Antibody variants against a DUF1918 domain-containing protein

The starting design is an antibody Fv that sits on a DUF1918 domain-containing protein from Nocardioidaceae, mainly through its heavy chain. All structures and binding outcomes here are computed, and none has been tested by experiment.

Target: MDNEPNVILRGGPADGEVRRLPELGEPMPYEDEGGGSITYFDTGETAEQAGVALRVYEPHRRPG

Starting design: VH: QVKLVESGGGVVQPGRSLRLSCEASGFKFRSSAMHWVRQAPGKGLEWVAVILSNGPFPYYADSVKGRFTISRDNSKNTVFMQMDSLRAEDTAVYYCHREKGGLSGYHGYWGQGTLVTVSS VL: DIQMTQSPSTLSASVGDRVTITCRASQSISSYLAWYQQKAGKAPKLLIYKASTLESGVPSRFSGSGSETDFTLTISSLQPDDVATYYCQQYKSAPLTFGQGTKVEIK

Predicted structure:
Amino acid sequence: MDNEPNVILRGGPADGEVRRLPELGEPMPYEDEGGGSITYFDTGETAEQAGVALRVYEPHRRPG
Amino acid sequence: QVKLVESGGGVVQPGRSLRLSCEASGFKFRSSAMHWVRQAPGKGLEWVAVILSNGPFPYYADSVKGRFTISRDNSKNTVFMQMDSLRAEDTAVYYCHREKGGLSGYHGYWGQGTLVTVSS
Amino acid sequence: DIQMTQSPSTLSASVGDRVTITCRASQSISSYLAWYQQKAGKAPKLLIYKASTLESGVPSRFSGSGSETDFTLTISSLQPDDVATYYCQQYKSAPLTFGQGTKVEIK
């Protein structure tokens, strides 16, 4: 279903929030209410919220 | 302190409707999935519905699909459940339940419940 | 749908006994299993999530084990405060089904 969520955010100001992104893998920009901006990055992990499988995004790329 | 207070239960005849409310405080409501779980008198727990965090993503048990509608108002920190076409088997205590943690489907906090009785 | 089969239905034991409750899933749920305690007239309380992780504030006599389809809740030394009904719940896939419950009593 195109309107089903596919992403969950871990950490940062949007911790726990879900999204529907058109393409997984691409960084997701986020603007918090204070006007700051942060980017969430695809971790490649899958997690569940209420039994719904979601790709995990985090606010920082992990160093290699 | 996390607090969940359910209301809207009562006694109704089969085929009628009720609207349950759950008022939440003490946490970032917008970032939590919110569930309804029911328990018929003397019986076990039955998951009924969930609405995912920050969005209109509801999911339902088969026993209530098409009759029950879960919704949330993030500005009022409130979860609702509209229950239409009620049946005797819907008689239960209905618990509002916050999913603990942002990345787990496990249940952390529960309200006190509100009793719904469907009888002729 | 994933069915959760819990056993026994009722368990009677003495204070200090080791108590074991089992929960079996009809298909693999990895480790996405929670255990709840419910005392008479009260809402359920989370004891364990991710099959083996103890919730904050829960006594260490409670432990959980298992993965895939077979899971166990253990109370290492039963206390009077542990008289309750215990439920497992899978949260791998909606609908988030519960086991039928196990009532634990002191004899």

Residues are numbered sequentially along each chain. Heavy Lys28, Arg30, Ser31, Ser53 and Asn54 lie along the target's Pro13 to Glu17, where a loop runs into a strand. Heavy Ala33, His35, Val50, Leu52 and Glu99, with light Leu96, surround target Gln49 and Ala50. Heavy Phe57 and Tyr59 reach the target's N-terminal loop, heavy Leu103 rests on target Ile8, Arg10 and Ala47, and light Tyr32 and Lys92 engage target Glu48. Each mutant is built on and compared with the baseline, the best design up to that point.

1. Heavy p.Ser53Tyr + heavy p.Tyr59Asn + heavy p.Gly102Thr. Computed binding goes down sharply, and the mutant has no reliable placement. In the baseline, heavy Ser53 in CDR-H2 hydrogen-bonds to target Gln49 and the backbone of target Gly16, a close fit that a tyrosine ring may not match. Asparagine may also be too short to replace heavy Tyr59 against target Glu4 and Val52. No swap can be blamed individually.

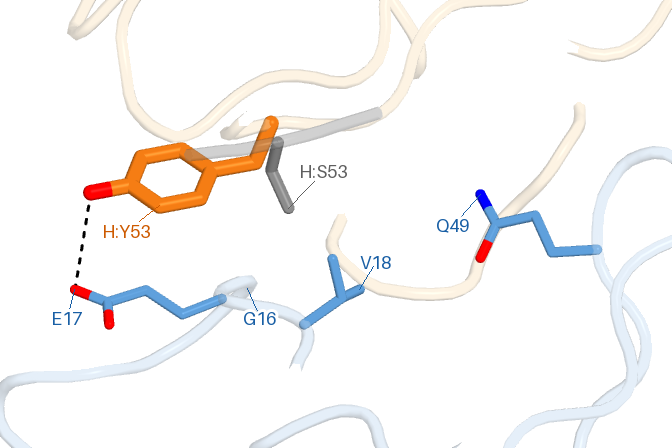
Heavy p.Ser53Tyr near target Gly16, Glu17, Val18 and Gln49, with the old side chain gray, the new one orange and target residues blue. Here and below, any dashes link polar atoms that lie close in one sampled model; the description keeps to bonds found in a majority of the models.

2. Heavy p.Arg30Gly. This swap is predicted to weaken binding. Heavy Arg30 in CDR-H1 forms a salt bridge with target Glu17, which glycine cannot do, and the resulting pose is uncertain. Losing that charge pair is the likely cause, although a more flexible loop could contribute.

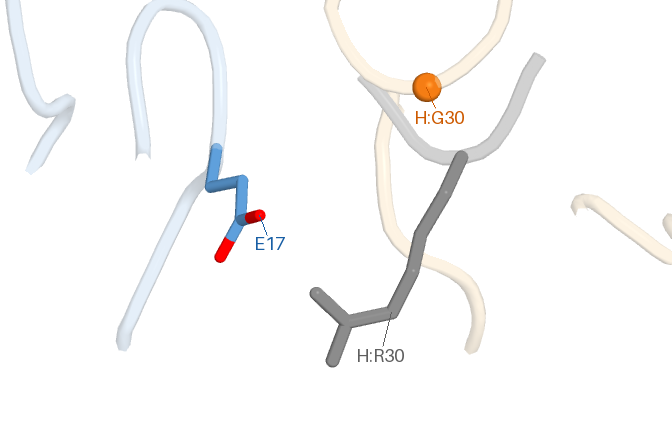
Heavy p.Arg30Gly beside target Glu17.

3. Heavy p.Asn54Lys + heavy p.Ser104Tyr + light p.Ser93Gln + light p.Leu96Met. The mutant is less likely to bind, by the model. Heavy Asn54 lies against target Glu17 and light Leu96 against target Ala50, while the serines only brush target Glu48 and Gly51. Lysine might seem a good partner for the glutamate, but no dependable pose shows such a pairing. Crowding by the longer side chains is one possibility.

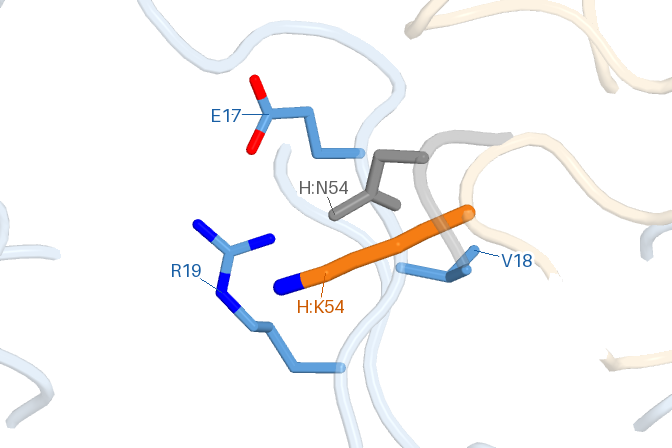
Heavy p.Asn54Lys near target Glu17, Val18 and Arg19.

4. Heavy p.Asn54Gly. Computed binding goes up, and this mutant becomes the baseline. Asparagine rested on target Glu17, whereas glycine makes a backbone-to-backbone hydrogen bond with target Gly16. Removing the side chain probably lets CDR-H2 settle against the strand. Heavy Lys28 gains a salt bridge with target Asp15, and heavy Gly102 a backbone hydrogen bond with target Glu48. In exchange, heavy Ser31 and Tyr59 lose their hydrogen bonds to target Asp15 and Glu4, and heavy His35 leaves target Ala50.

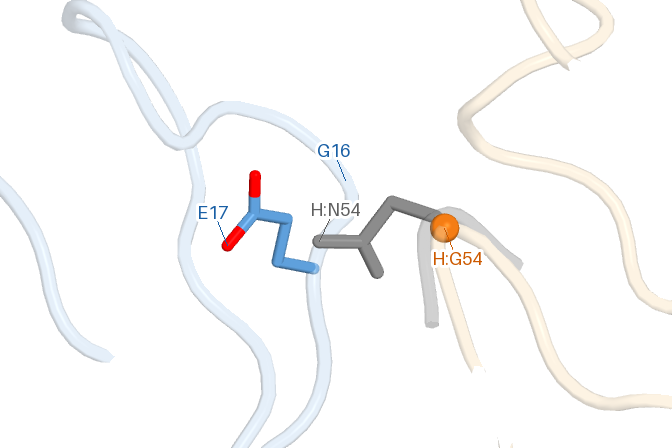
Heavy p.Asn54Gly near target Gly16 and Glu17, with the old binder laid onto the new pose.

5. Heavy p.Ser31Thr + heavy p.Gly102Ser + heavy p.Leu103Ile + light p.Tyr91Val. The set is predicted to be helpful and is carried forward whole. Heavy Thr31 packs against target Asp15 and Gly16, which serine only grazed, plausibly thanks to its extra methyl group. In CDR-H3, heavy Ser102 gives up the bond to target Glu48, and heavy Ile103 loses what had become a faint contact with target Arg10. Light Val91 remains marginal, near target Gly51. The threonine offers the clearest explanation but is not tested alone.

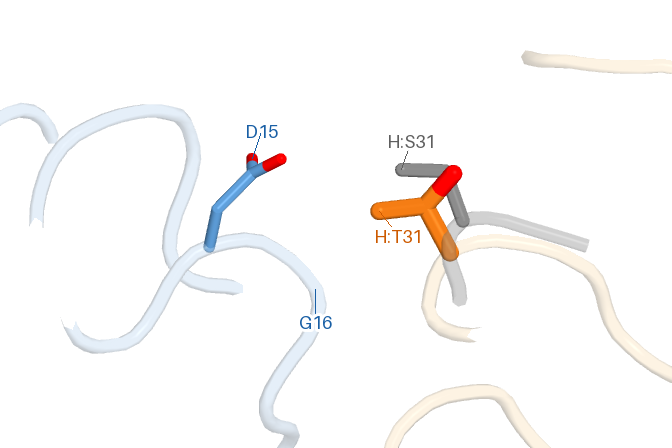
Heavy p.Ser31Thr beside target Asp15 and Gly16.

6. Heavy p.Lys100Arg + heavy p.His107Thr + light p.Ser93Gly. Computed binding is about the same, and the baseline stays. Neither heavy position holds a lasting contact before or after, and light residue 93 skims target Ala50 and Gly51 as either serine or glycine. These side chains appear to contribute little to the interface.

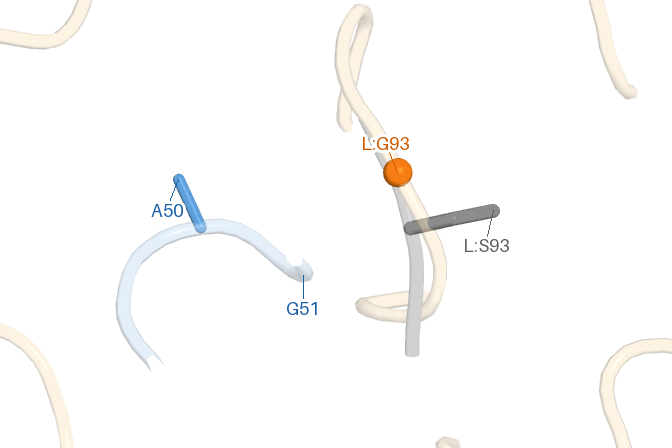
Light p.Ser93Gly near target Ala50 and Gly51.

7. Heavy p.Gly55Val + light p.Lys92Asn + light p.Ser93Gly. The combination is predicted to be very harmful, and no clear pose emerges. The old contacts do not explain this: heavy Gly55 has no regular partner, and both light residues are peripheral, with light Lys92 now only grazing target Gly51. Valine allows fewer backbone angles than glycine, so it may strain the CDR-H2 turn next to rigid heavy Pro56.

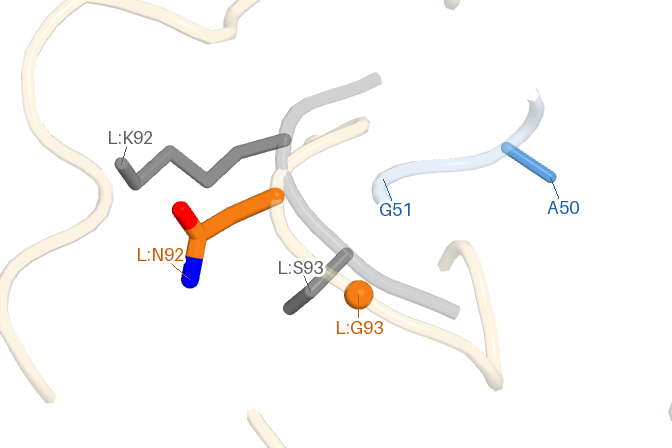
Light p.Lys92Asn + light p.Ser93Gly near target Ala50 and Gly51.

8. Heavy p.Thr31Ser + heavy p.Leu52Gly + heavy p.Ser53Asp + heavy p.Ser104Ile. By the model, binding becomes far less likely, with no settled placement. Glycine removes the side chain with which heavy Leu52 covers target Gln49. Aspartate puts a charge where heavy Ser53 links target Gly16 and Gln49, and it cannot donate a hydrogen bond as a hydroxyl does. These seem likelier causes than restoring heavy Ser31, which earlier baselines accommodate, or changing the uninvolved heavy Ser104.

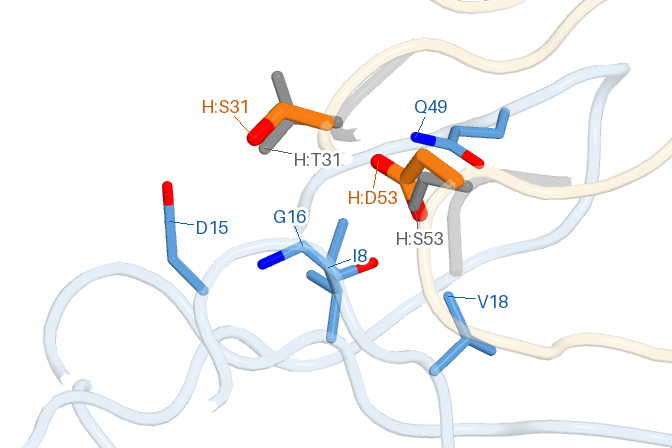
Heavy p.Ser53Asp + heavy p.Thr31Ser near target Asp15, Gly16 and Gln49, with the mutant laid onto the baseline pose.

9. Heavy p.Lys28Arg + heavy p.Leu52Asn + heavy p.Ser53Leu. These swaps are predicted to weaken binding greatly, and the docking is unreliable. Arginine keeps the charge that pairs heavy Lys28 with target Asp15, so suspicion falls on CDR-H2. Asparagine makes the surface against target Gln49 polar, and leucine replaces the serine hydroxyl with nonpolar bulk. Aromatic, acidic and aliphatic replacements of heavy Ser53 have now all accompanied large predicted losses, always alongside other swaps.

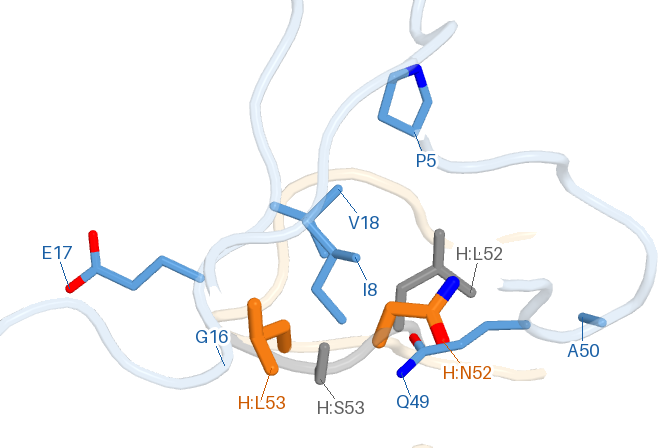
Heavy p.Ser53Leu + heavy p.Leu52Asn near target Gly16, Gln49 and Ala50, with the mutant laid onto the baseline pose.

10. Heavy p.Val50Leu + heavy p.Glu99Ile + heavy p.Ser104His. Computed binding goes down steeply. Heavy Glu99 in CDR-H3 lies against target Gln49 and hydrogen-bonds to the backbone of target Ala50, a bond that an isoleucine side chain cannot make. Leucine may also crowd target Ala50 where heavy Val50 fits. Heavy Ser104 has no stable contact to lose. The mutant's pose is too uncertain to check these explanations.

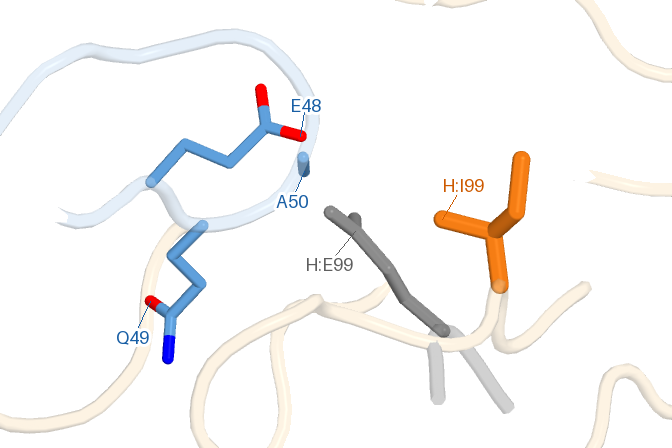
Heavy p.Glu99Ile near target Glu48, Gln49 and Ala50.

11. Heavy p.Ala33Leu + heavy p.Tyr59Phe + heavy p.Glu99Ile. The model rates this mutant much less likely to bind and cannot place it with confidence. The glutamate's bond to target Ala50 is again forfeited, and leucine adds bulk where heavy Ala33 meets target Gln49. Phenylalanine keeps the ring that heavy Tyr59 sets against target Val52, so it looks the mildest swap. The shared isoleucine is a suspect, though never isolated.

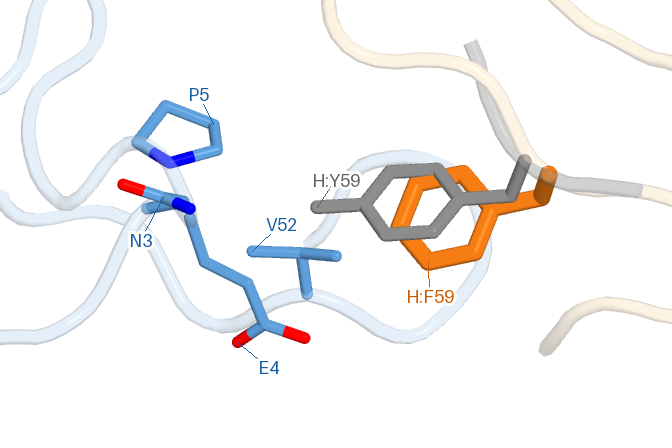
Heavy p.Tyr59Phe near target Asn3, Glu4, Pro5 and Val52.

12. Heavy p.Gly54Val. The swap is predicted to be harmful. Valine rests on target Glu17, as asparagine did, and the backbone bond to target Gly16 disappears. Heavy Lys28 and Thr31 also lose their hold on target Asp15. New packing of heavy His35, Leu52 and Phe57 on target Ala50, Val52 and Arg20, respectively, does not compensate. Together with mutant 4, this suggests that a side chain here keeps the loop from its preferred fit.

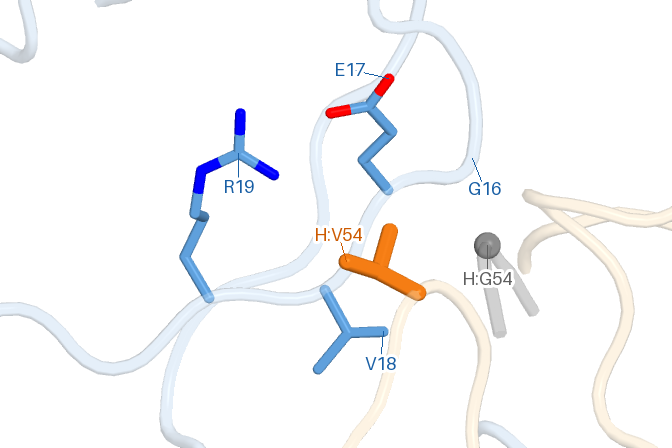
Heavy p.Gly54Val near target Gly16, Glu17, Val18 and Arg19.

13. Heavy p.Thr31Gly + heavy p.Pro56Arg + heavy p.Phe57Leu + light p.Ser93Gly. A large drop in computed binding follows, and the pose is unresolved. Glycine removes the threonine packing on target Asp15 and Gly16. Leucine offers less surface than the ring of heavy Phe57, which covers target Asn3, Pro5 and Val18. Heavy Pro56 has no steady partner, but replacing it could reshape the turn. The light swap is probably minor, given mutant 6.

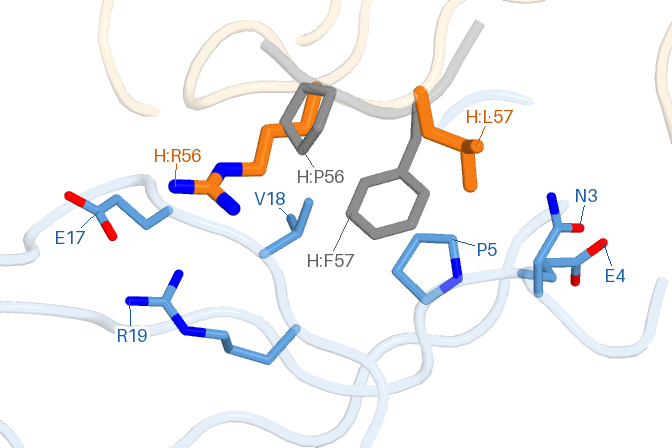
Heavy p.Phe57Leu + heavy p.Pro56Arg near target Asn3, Pro5, Glu17 and Val18.

14. Heavy p.Thr31Gln + heavy p.Ser53Tyr + heavy p.Phe57Trp. Binding is predicted to weaken severely, leaving no trustworthy pose. Each swap enlarges a residue already in contact: heavy Thr31 at target Asp15 and Gly16, heavy Ser53 at target Gly16 and Gln49, and heavy Phe57 at the target's N-terminal loop. Crowding is plausible, particularly from the tyrosine shared with mutant 1.

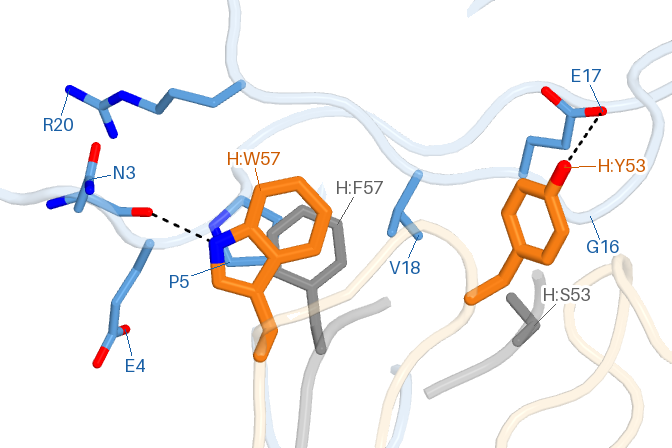
Heavy p.Phe57Trp + heavy p.Ser53Tyr near target Asn3, Pro5, Gly16 and Val18.

15. Heavy p.Gly55Val + heavy p.Pro56Gly + light p.Lys92Asn. Computed binding goes up markedly, and all three swaps enter the baseline. Position 55, previously unengaged, now hydrogen-bonds through the heavy Val55 backbone to target Glu17. Heavy Phe57 trades target Val18 for Glu4, and heavy Tyr59 packs on that glutamate and regains its hydrogen bond to it. Heavy Gly56 has no steady contact, and light Asn92 stays peripheral. Mutant 7 has the same valine and asparagine but keeps the proline, so the flexibility of heavy Gly56 probably lets the turn accommodate valine.

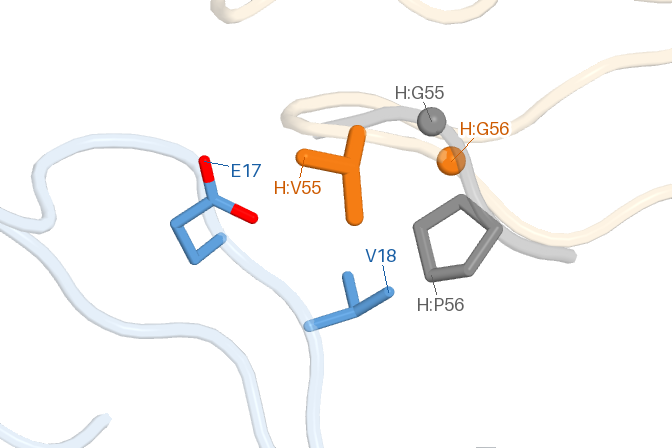
Heavy p.Gly55Val + heavy p.Pro56Gly near target Glu17 and Val18.

16. Light p.Ser93Gly. This swap is predicted to be harmless but brings no clear gain, so it is not retained. Both residues make only glancing contact with target Ala50 and Gly51. Since the glycine is tolerated here beside light Asn92, the heavy-chain turn becomes the likelier source of the loss in mutant 7.

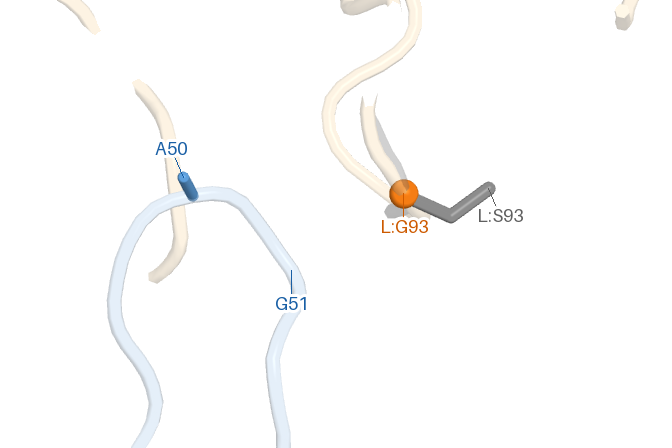
Light p.Ser93Gly beside target Ala50 and Gly51.

17. Heavy p.Lys28Tyr + heavy p.Phe57Ser + heavy p.Tyr59His. The mutant is far less likely to bind, by the model, and its placement is doubtful. Tyrosine cannot keep the salt bridge from heavy Lys28 to target Asp15. Serine removes the ring lying on target Asn3, Glu4 and Pro5, and histidine may not reach target Glu4 and Val52 as heavy Tyr59 does. Any of these losses could contribute.

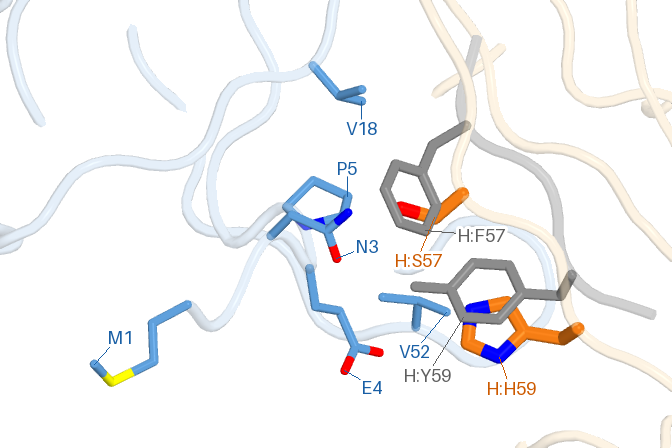
Heavy p.Phe57Ser + heavy p.Tyr59His near target Asn3, Glu4, Pro5 and Val52.

Mutant 15 is the best design overall, with a confidently modelled interface and far stronger predicted binding than the start. It carries heavy p.Ser31Thr + p.Asn54Gly + p.Gly55Val + p.Pro56Gly + p.Gly102Ser + p.Leu103Ile and light p.Tyr91Val + p.Lys92Asn.

Final design: VH: QVKLVESGGGVVQPGRSLRLSCEASGFKFRTSAMHWVRQAPGKGLEWVAVILSGVGFPYYADSVKGRFTISRDNSKNTVFMQMDSLRAEDTAVYYCHREKGSISGYHGYWGQGTLVTVSS VL: DIQMTQSPSTLSASVGDRVTITCRASQSISSYLAWYQQKAGKAPKLLIYKASTLESGVPSRFSGSGSETDFTLTISSLQPDDVATYYCQQVNSAPLTFGQGTKVEIK

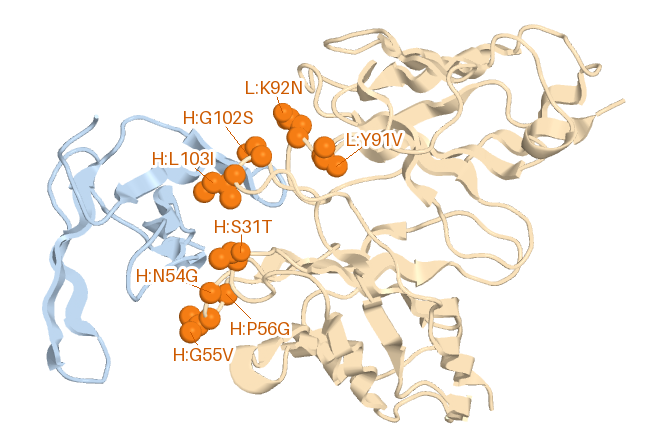
The whole final complex, with the target pale blue, the binder pale orange and side chains that differ from the start as orange spheres.

Against this target, the predictions favor positive charges at heavy 28 and 30 for target Asp15 and Glu17, with a compact threonine at heavy 31. In CDR-H2 they favor a small hydroxyl at heavy 53 and glycine at heavy 54, close to the backbone of target Gly16, followed by valine paired with glycine at heavy 55 and 56. Target Gln49 and Ala50 suit a close nonpolar lining of heavy Ala33, Val50 and Leu52 and light Leu96, with polar heavy Glu99 bonding to the target backbone. Aromatic heavy Phe57 and Tyr59 cover the target's N-terminal loop, and light Tyr32 holds target Glu48.

Single swaps argue against removing heavy Arg30 or placing asparagine or valine at heavy 54. Combined swaps argue, less directly, against bulk or charge at heavy 53, isoleucine at heavy 99, smaller residues at heavy 57 and 59, and heavy Val55 next to proline. The swaps tried at heavy 100 and 107 and light 93 offer little on their own evidence, so the predictions point to CDR-H1, CDR-H2 and the pocket around target Gln49 as the parts that carry this interface.